Target: molybdopterin synthase sulfur carrier subunit from *Corynebacterium otitidis* (possibly one domain of it): MAVVVRLYAGAREAAGAERVVIDHPPETLGGLVAELSRRGGATQAGTGIAEVLSRCSFLGDGRRLDEDAALGGVSTVDVMPPFAGG
Starting design, an antibody Fv with each chain numbered sequentially from 1: VH: EVQLVESGGGLVQPGRSLRLSCAASGFTISDAHMHWVRQAPGKGLEWVSGIDASKGHTGYADSVKGRFTISRDNAKNSLYLQMNSLRAEDTALYYCAKFAWGKGPPLFDPDVWGQGTMVTVSS VL: DIQMTQSPSSVSASVGDRVTITCRATQGILDDLAWYQQKPGKAPKLLIYAADTLQSGVPSRFSGSGSGTDFTLTISSLQPEDFATYYCQQRFEAPWTFGGGTKVEIK

Here is the predicted structure of the unmutated complex.
């Protein structure tokens, strides 16, 4: 039931890791984002991980996930920074 | 087989509009980061615009911001570039491309480029 | 925006030569850098992604190195089919800017 979280670009920088394993993942994507945010970290420009993640899109096993998406049956979550800040 | 096929290029006058299309096959377009890249004759590559896989957030090079709009139609598995207020400096071969982030899960698939469609903006 | 400065702009070389091309970013981009080869009339072809990872089907004479701001593409023994223009591209943040290109031509 573990989920592998893969992080890219600014999200990888903020987390300080390109890969995080969550042995007991929350039920939803929103819960996963909260857990990743609690782990802390920041980009080299000083932007905290929670702010970085708030701008990201997420793929579960190659399919996009909305905030309330269930993580049941998902093996991998990809954390994808946006192309533009706004 | 993963394929991208661009269309819609042509000769247009400055100030006019043109819409480029890119038909994707062999993958679901909304699961990929999709891009337009252009190359003026005899010049280098210039990233023009992108649309991300998940939420469809868009980005634009400063040179086209406000004039060009990237979009996709998931039902037709197609990417579009609406080009308004065209200028002579927009003359280029326009490529549709699929790029992955870094070491790219979930796939280690190669980048895919179309063959390009030529846009010529001339009076 | 992140600018990518690529050097040299051209190189004249013989078959068998070792060719080194550099690319410098205006800010740190981790290892989020790709290298492309482009021949006249063709779309660019990905050689290396993530700074040092060789794309499937690309000959082992190509290698990439670097992280942060300074990156290098090396062709260890130039072959006739390697005469082309090479581009770096950062994939760290949009716009995903390219370097200006390096033309490798026959001496």
């Amino acid at each position: 039931m573990a989920v592998v979280v893969r992080l890219y670009a600014g999200a990888r920088e903020a987390a300080g890791a390109e890969r995080v394993v969550i042995d007991h993942p929350p039920e939803t994507l929103g819960g996963l984002v909260a857990e990743l945010s609690r782990r802390g970290g920041a980009t080299q420009a000083g932007t905290g991980i929670a702010e970085v993640l708030s701008r990201c899109s997420f793929l579960g096993d190659g399919r996009r996930l909305d905030e309330d998406a269930a993580l049941g049956g998902v093996s991998t979550v990809d954390v994808m920074p946006p192309f533009a800040g706004g | 087989e993963v394929q991208l096929v661009e269309s819609g290029g042509g000769l247009v006058q400055p100030g006019r509009s043109l819409r480029l299309s890119c038909a994707a096959s062999g993958f679901t377009i909304s699961d990929a980061h999709m891009h337009w890249v252009r190359q003026a004759p005899g010049k280098g590559l210039e990233w023009v615009s992108g649309i991300d896989a998940s939420k469809g957030h868009t980005g634009y090079a400063d040179s086209v911001k406000g004039r060009f709009t990237i979009s996709r139609d998931n039902a037709k598995n197609s990417l579009y570039l609406q080009m308004n207020s065209l200028r002579a400096e927009d003359t280029a071969l326009y490529y549709c491309a699929k790029f992955a982030w870094g070491k790219g899960p979930p796939l280690f698939d190669p980048d895919v480029w179309g063959q390009g469609t030529m846009v010529t903006v001339s009076s | 925006d992140i600018q990518m400065t690529q050097s040299p702009s051209s190189v004249s070389a013989s078959v068998g030569d070792r060719v080194t091309i550099t690319c410098r970013a205006t800010q740190g981009i981790l290892d989020d850098l790709a290298w492309y080869q482009q021949k006249p009339g063709k779309a660019p072809k990905l050689l290396i992604y993530a700074a040092d990872t060789l794309q499937s089907g690309v000959p082992s004479r190509f290698s990439g190195s670097g992280s942060g701001t300074d990156f290098t593409l090396t062709i260890s023994s130039l072959q006739p089919e390697d005469f082309a223009t090479y581009y770096c591209q950062q994939r760290f943040e949009a716009p995903w800017t390219f370097g200006g290109g390096t033309k490798v031509e026959i001496k």

All structures and binding effects described here are computed predictions; none has been measured.

### Variant 1: light-chain D32 and W96

Q: In the starting design, light-chain D32→N (CDR-L1) and light-chain W96→F (CDR-L3) are swapped together. What is the predicted effect?

A: It is negative, so the starting design remains the running best. Before the swaps, D32 lies at the edge of target A9 and R12, and W96 packs against target F83. The model settles on no reliable pose for the variant, so the new contacts are unknown. One plausible reason is that asparagine gives up a negative charge near the positive R12.

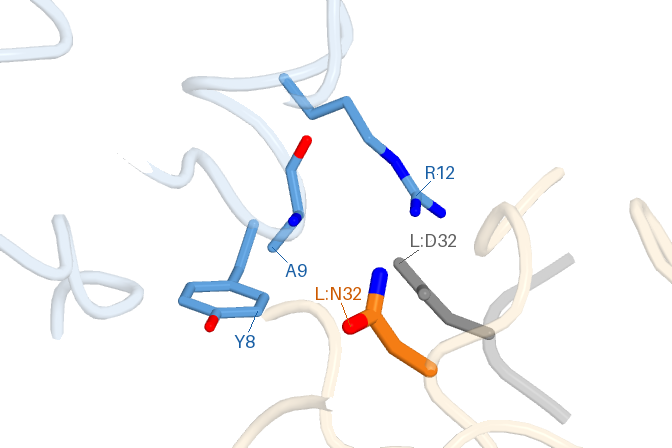
Light-chain D32→N near target Y8, A9 and R12, with the old side chain gray, the new one orange and the target's residues blue. Here and below, any dashes link polar atoms that lie close in one sampled model; the description keeps to bonds found in a majority of the models.

### Variant 2: heavy-chain S54, W101 and P106, light-chain F92

Q: Four swaps go in at once: heavy-chain S54→Y (CDR-H2), W101→G and P106→S (both CDR-H3), and light-chain F92→L (CDR-L3). Does the combination help?

A: No, the variant is predicted to be deleterious, and none of its swaps is kept. S54 had packed on target S57 and R64, W101 on Y8, M80 and P81, P106 on G62, and F92 on A9 and G10. What replaces these contacts can't be read, because the predicted pose is unreliable. Glycine has no side chain to fill the place of a large tryptophan, which may explain part of the loss.

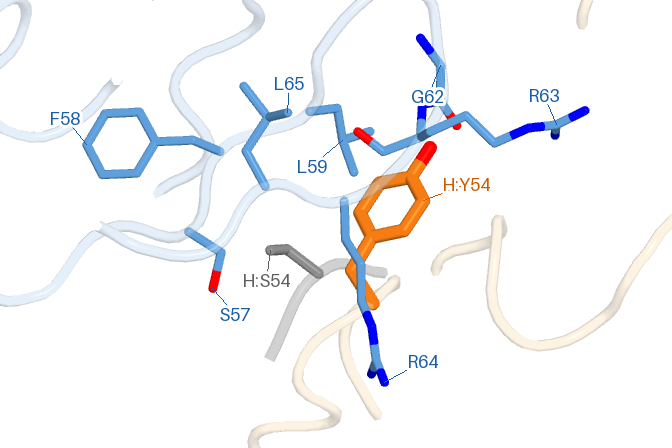
Heavy-chain S54→Y, laid onto the earlier pose, near target S57, R63 and R64.

### Variant 3: heavy-chain P105 and light-chain L30

Q: What happens when heavy-chain P105→L (CDR-H3) is paired with light-chain L30→F (CDR-L1)?

A: The pair is predicted to be deleterious, and the running best is unchanged. P105 only grazes target R6, while L30 packs on target R12 and E13. Both replacements are nonpolar, like the originals, and no trustworthy pose emerges for them. The contacts do not explain the result.

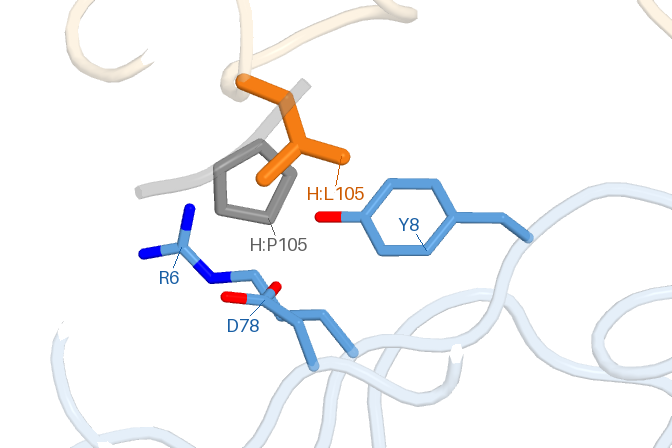
Heavy-chain P105→L, laid onto the earlier pose, near target R6, Y8 and D78.

### Variant 4: three CDR-H2 positions and light-chain G28

Q: Heavy-chain G50→S, D52→H and G59→D all fall in CDR-H2, and light-chain G28→A is in CDR-L1. How does this variant fare?

A: The predicted effect is strongly negative, and all four swaps are dropped. G50 and G59 sit close to target F83, with G59 also near A84. D52 packs on F83, and G28 uses its backbone to hydrogen-bond target Q44. The variant's own contacts remain unresolved. Three glycines gain side chains here, so crowding is a reasonable suspicion.

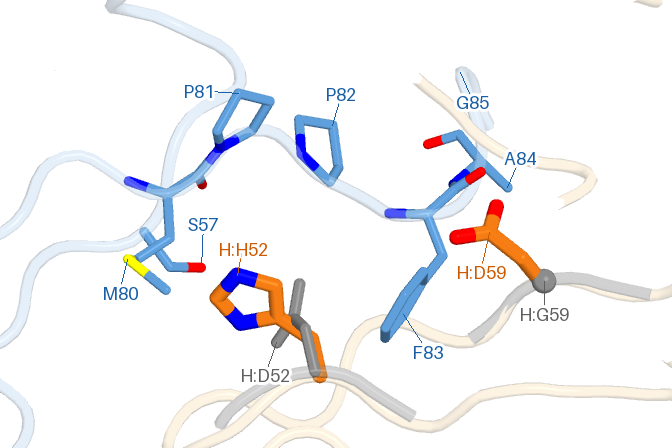
Heavy-chain D52→H and G59→D, laid onto the earlier pose, near target S57, F83 and A84.

### Variant 5: heavy-chain D52, light-chain G28, L30 and A94

Q: Heavy-chain D52→E (CDR-H2) keeps its charge. It is joined by light-chain G28→L and L30→Y (CDR-L1) and A94→Q (CDR-L3). Is that better tolerated?

A: This variant too is predicted to be deleterious, and the starting design stays in front. D52 and A94 both pack on target F83, L30 packs on R12 and E13, and G28's backbone bonds to Q44. The replacements have no dependable pose. Charge loss at D52 cannot be the cause, but the longer, polar glutamine may suit the aromatic F83 less well than alanine.

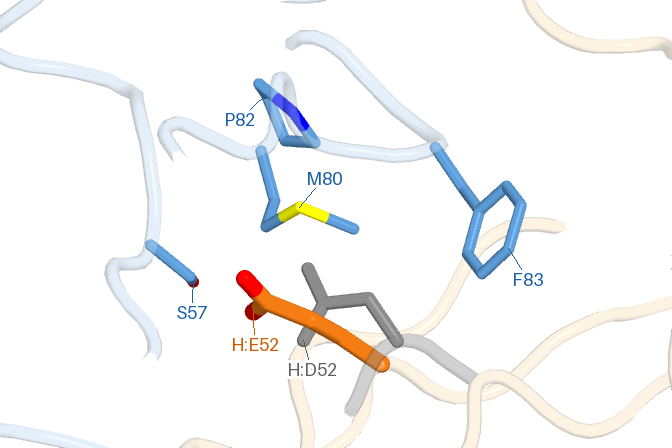
Heavy-chain D52→E, laid onto the earlier pose, near target S57, P82 and F83.

### Variant 6: heavy-chain S54 and light-chain F92

Q: Heavy-chain S54→F (CDR-H2) adds an aromatic ring, and light-chain F92→Y (CDR-L3) adds a hydroxyl. What does the prediction say?

A: A negative effect is predicted, and neither swap is carried forward. S54 rests on target S57 and R64, and F92 on target A9 and G10. The variant's contacts cannot be assigned with confidence. Phenylalanine is far larger than serine, so limited room at 54 may contribute.

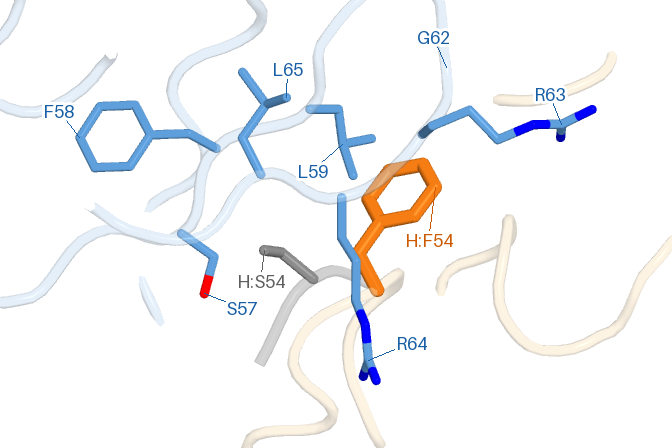
Heavy-chain S54→F, laid onto the earlier pose, near target S57, R63 and R64.

### Variant 7: heavy-chain P106 and light-chain G28

Q: Can heavy-chain P106→V (CDR-H3) and light-chain G28→L (CDR-L1) be combined?

A: Together they are predicted to be deleterious, leaving the running best as it was. P106 packs on target G62, and G28 reaches target Q44 through its backbone. The model gives no firm placement for either new residue. Valine is still small and nonpolar, so the added bulk of leucine at 28 is a possible cause, though nothing here separates the two.

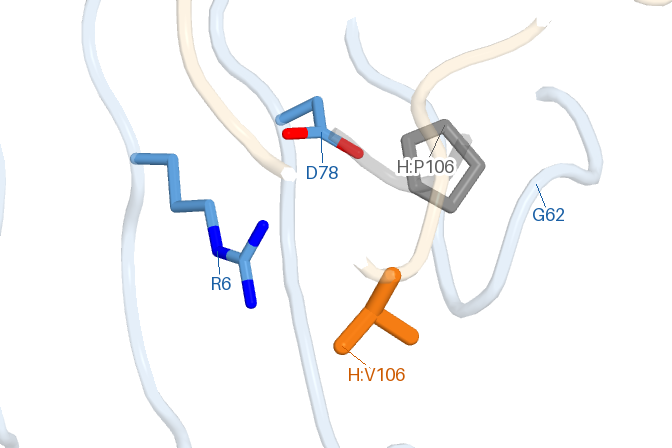
Heavy-chain P106→V, laid onto the earlier pose, near target R6, G62 and D78.

### Variant 8: heavy-chain S54 and G59, light-chain D32 and R91

Q: Heavy-chain S54→D and G59→N (CDR-H2) are combined with light-chain D32→I (CDR-L1) and R91→S (CDR-L3). What follows?

A: The variant is predicted to be strongly deleterious and is set aside. S54 packs on target S57 and R64. The other three make only marginal contact: G59 with F83 and A84, D32 with A9 and R12, and R91 with A9. No reliable new pose is available. Isoleucine removes the negative charge near R12, a likely contributor.

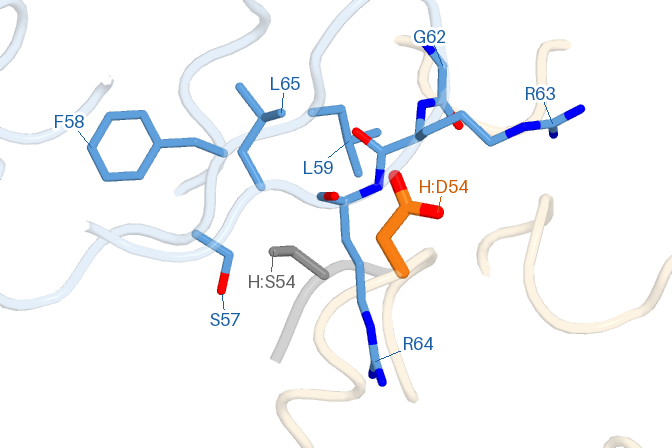
Heavy-chain S54→D, laid onto the earlier pose, near target S57, R63 and R64.

### Variant 9: heavy-chain G50 and K103

Q: Heavy-chain G50→A (CDR-H2) is a tiny change, while K103→D (CDR-H3) reverses a charge. What is the predicted result?

A: It is negative, and both positions revert. G50 is only just in reach of target F83, and K103 only just in reach of target E18. The variant's contacts are uncertain. Aspartate would bring a negative charge toward the negative E18, so repulsion is a fair inference.

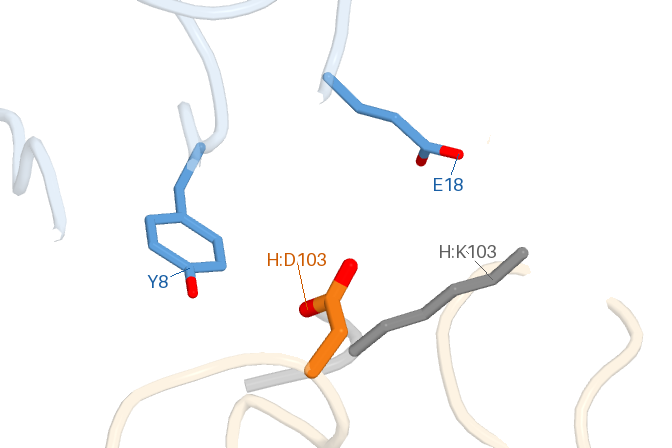
Heavy-chain K103→D near target Y8 and E18.

### Variant 10: heavy-chain P105 and light-chain F92

Q: Heavy-chain P105→E (CDR-H3) introduces a negative charge, and light-chain F92→L (CDR-L3) removes an aromatic ring. Do they help?

A: They are predicted to be deleterious as a pair, and the starting design still leads. P105 skims target R6, and F92 packs on target A9 and G10. The new arrangement is not confidently modelled. A negative charge near R6 might have been expected to help, so the contacts leave this result unexplained.

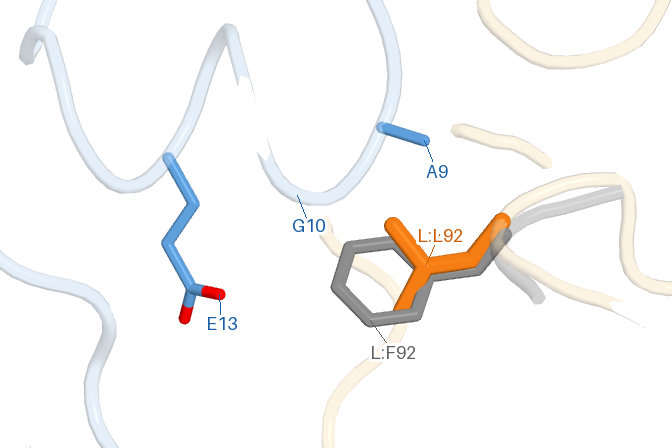
Light-chain F92→L, laid onto the earlier pose, near target A9, G10 and E13.

### Variant 11: heavy-chain D52, S54 and P105, light-chain G28

Q: Heavy-chain D52→T and S54→R (CDR-H2), heavy-chain P105→V (CDR-H3) and light-chain G28→L (CDR-L1) are made together. How do they score?

A: Poorly: a strongly negative effect is predicted, and no swap is retained. The contacts at stake are D52 on target F83, S54 on S57 and R64, P105 beside R6, and G28's backbone bond to Q44. Their replacements have no trustworthy pose. Arginine at 54 would put a positive charge near the positive R64, which probably hurts.

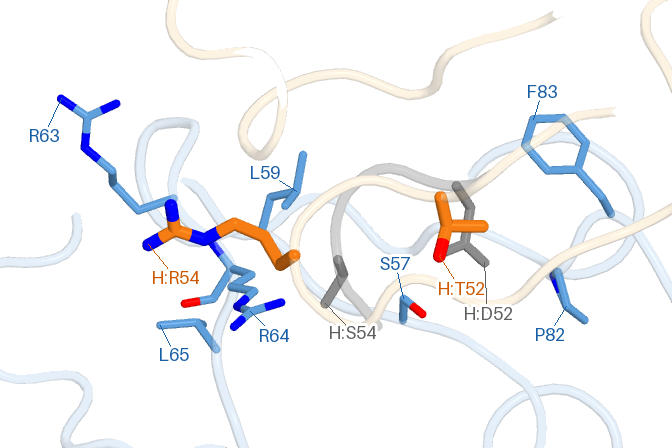
Heavy-chain S54→R and D52→T, laid onto the earlier pose, near target S57, R64 and F83.

### Variant 12: heavy-chain A53 and W101, light-chain A94 and W96

Q: Heavy-chain A53→P (CDR-H2) and W101→F (CDR-H3) are combined with light-chain A94→G and W96→F (CDR-L3). What is predicted?

A: The variant is predicted to be strongly beneficial, and all four swaps enter the running best. A53 had merely grazed target R64; P53 packs on S57, L59 and R64. F101 keeps P81 but gives up W101's contacts with Y8 and M80. A94 and W96 had packed on F83; now G94 pairs backbone to backbone with P82 and A84, and F96 packs on P81. Elsewhere, the heavy-chain H57 side chain gains a hydrogen bond to the backbone of S54. Proline's larger nonpolar surface may help at 53, but the swaps' shares cannot be separated.

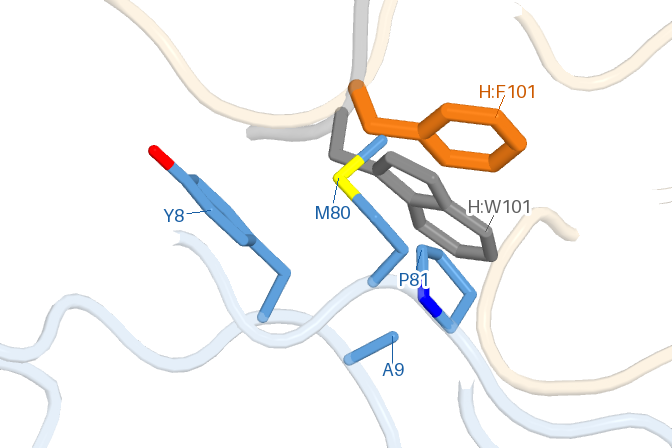
Heavy-chain W101→F near target Y8, M80 and P81.

### Variant 13: heavy-chain A32 and S54

Q: On the new running best, heavy-chain A32→Y (CDR-H1) and S54→N (CDR-H2) are tried. Do they add anything?

A: The pair is predicted to be strongly deleterious, so variant 12 stays the running best. A32 has no steady target contact, and S54 packs on target S57. The model no longer finds a confident pose. Tyrosine is much larger than alanine and may disturb its surroundings, although the contacts do not show this.

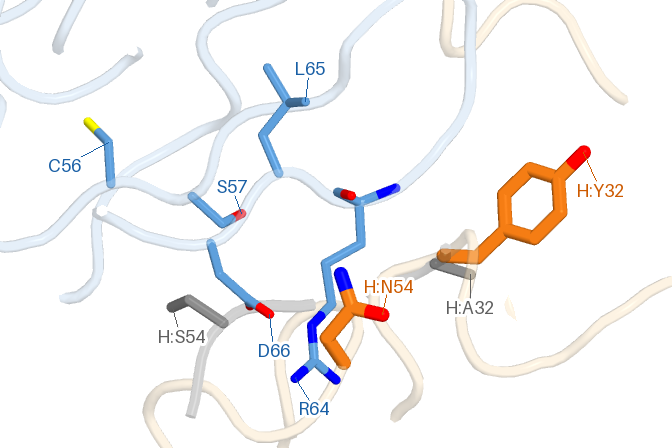
Heavy-chain S54→N and A32→Y, laid onto the earlier pose, near target C56, S57 and R64.

### Variant 14: heavy-chain S54 and H57

Q: Heavy-chain S54→N returns, now with H57→K, also in CDR-H2. Is the outcome different?

A: The predicted effect is still negative, and neither swap is kept. This time the pose is readable. N54 still packs on target S57 and its side chain adds hydrogen bonds to the backbone of F58 and L65. H57, however, had bonded to the backbone of S54, R55 and C56 and packed on R55 and C56; K57 hardly meets them. Light-chain F92 also loses its backbone pairing with G10. Lysine's positive charge near R55 is a plausible problem.

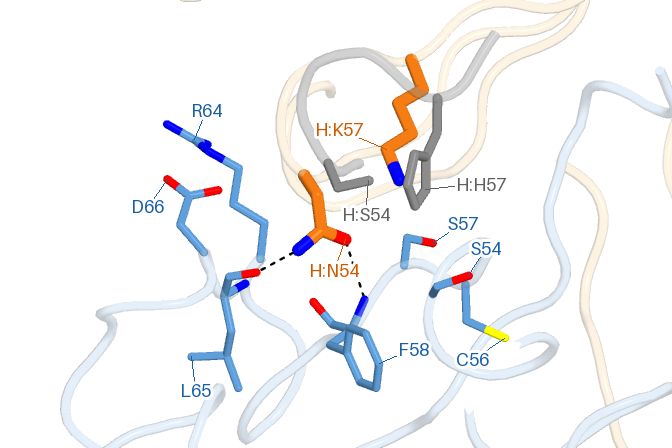
Heavy-chain H57→K and S54→N near target S54, C56 and S57.

### Variant 15: heavy-chain P105 and light-chain E93

Q: Heavy-chain P105→G (CDR-H3) is paired with light-chain E93→W (CDR-L3). What does this do?

A: A strongly positive effect is predicted, and both swaps join the running best. P105 had a backbone hydrogen bond to target R6, which G105 reduces to a glancing contact. E93 had packed only on A84, whereas W93 packs on G10, V52, R55 and P82. Heavy-chain T58 gains backbone pairing with G86, while heavy-chain H33 and D52 lose their packing on F83. The broad aromatic surface of W93 is the likeliest source of the gain, though P105→G is not tested apart from it.

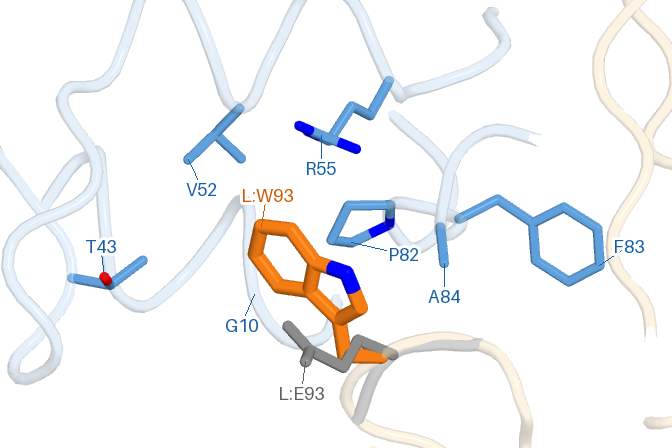
Light-chain E93→W near target G10, V52, R55 and P82.

### Variant 16: heavy-chain G59 and light-chain G94

Q: Heavy-chain G59→P (CDR-H2) and light-chain G94→M (CDR-L3) both replace glycines. Does extra side chain help?

A: The variant is predicted to be deleterious, and both glycines stay. P59 and M94 do gain packing on target F83, and M94 keeps the backbone pairing with P82 and A84. In exchange, heavy-chain W47 and light-chain F96 lose their packing on F83, and heavy-chain T58 loses its pairing with G86. The added bulk probably displaces useful neighbors.

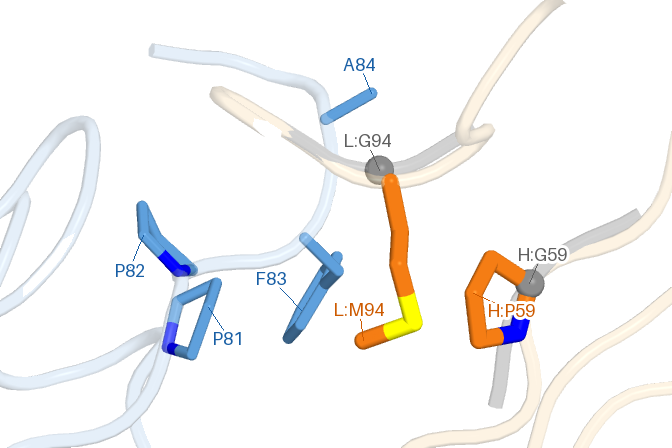
Light-chain G94→M and heavy-chain G59→P near target P82, F83 and A84.

### Variant 17: heavy-chain S30, D31 and I51, light-chain G94

Q: Heavy-chain S30→Y and D31→Q (CDR-H1), heavy-chain I51→M (CDR-H2) and light-chain G94→W (CDR-L3) are combined. What is predicted?

A: A strongly deleterious effect, so variant 15 remains the running best. W94 keeps the backbone pairing with target P82 and A84 and packs on P82 and F83. Yet W47's packing on F83 and T58's pairing with G86 disappear again, as they did with methionine at 94. Q31 still packs on R63 but loses D31's side-chain bond to the backbone of R64. Y30 stays marginal at R64, and M51 loses I51's slight contact with F83. Removing D31's negative charge beside two arginines likely costs something.

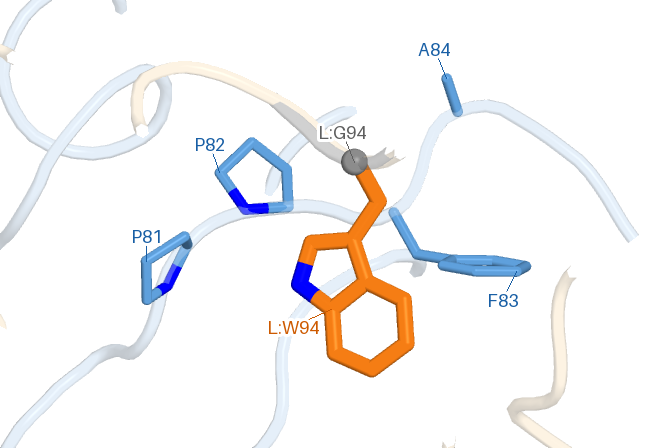
Light-chain G94→W near target P81, P82, F83 and A84.

### Variant 18: heavy-chain D31 and G50, light-chain F92 and F96

Q: Heavy-chain D31→Y (CDR-H1) and G50→M (CDR-H2) join light-chain F92→L and F96→H (CDR-L3). Where does that lead?

A: To a negative predicted effect; none of the four is adopted. The whole pose shifts. Y31 packs on target R64 but loses R63 and the backbone bond. M50 gains packing on F83. L92 holds A9, E13 and the backbone pairing with G10, but no longer packs on G10. F96 had packed on P81 and F83, and H96 scarcely reaches F83. Histidine is more polar than phenylalanine, which may suit this nonpolar patch poorly.

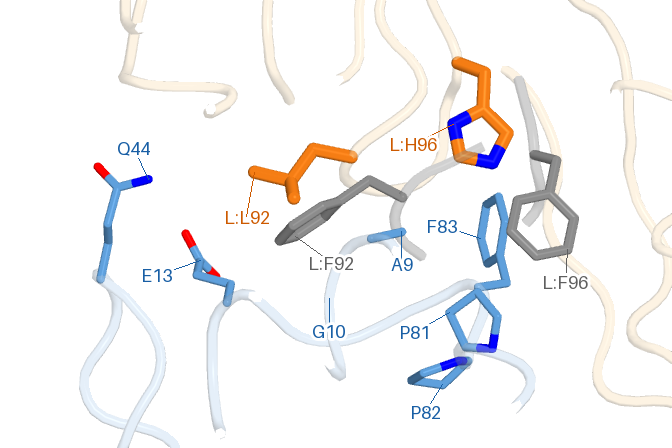
Light-chain F92→L and F96→H near target A9, E13, P81 and F83.

### The overall best

Variant 15 ends as the overall best, predicted to be far better than the start. It carries heavy-chain A53→P, W101→F and P105→G, and light-chain E93→W, A94→G and W96→F.

Final design: VH: EVQLVESGGGLVQPGRSLRLSCAASGFTISDAHMHWVRQAPGKGLEWVSGIDPSKGHTGYADSVKGRFTISRDNAKNSLYLQMNSLRAEDTALYYCAKFAFGKGGPLFDPDVWGQGTMVTVSS VL: DIQMTQSPSSVSASVGDRVTITCRATQGILDDLAWYQQKPGKAPKLLIYAADTLQSGVPSRFSGSGSGTDFTLTISSLQPEDFATYYCQQRFWGPFTFGGGTKVEIK

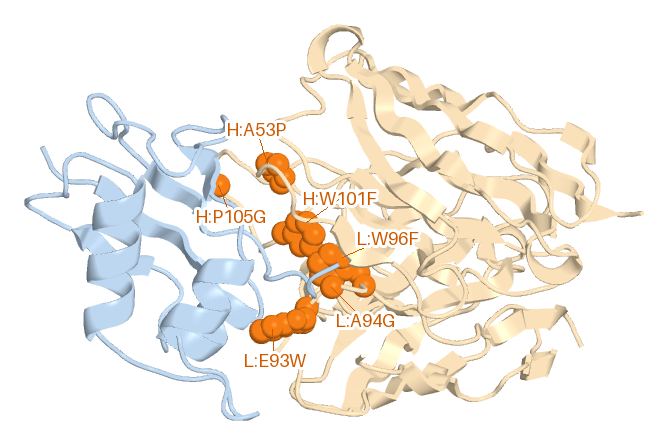
The whole final complex, with the target pale blue, the binder pale orange and the side chains that differ from the start shown as orange spheres.

### What this target wants from a binder

Every variant combines swaps, so these lessons are what the predictions favor, not proven single effects.

Against target P81, P82 and F83, they favor aromatic side chains: phenylalanine at heavy-chain 101 and light-chain 96, and tryptophan at light-chain 93, which also covers G10, V52 and R55. Glycine at 101 and histidine at 96 appear only in losing variants. W96→F appears in both a losing and a winning variant, so its partners matter.

Light-chain 94 favors glycine, which pairs through its backbone with P82 and A84; glutamine, methionine and tryptophan all fare worse there. Heavy-chain G50 and G59 are also best left alone.

Near the target's arginines, keep negative charge: light-chain D31 and D32 face R12, and heavy-chain D31 faces R63 and R64. Avoid adding positive charge at heavy-chain 54 or 57. S54 loses in every form tried, including aspartate, so charge is not the whole story there.

Keep heavy-chain P53 against S57, L59 and R64, H57 on the backbone of S54, and light-chain F92 on A9, G10 and E13. Leucine and tyrosine at 92 appear only in losing variants.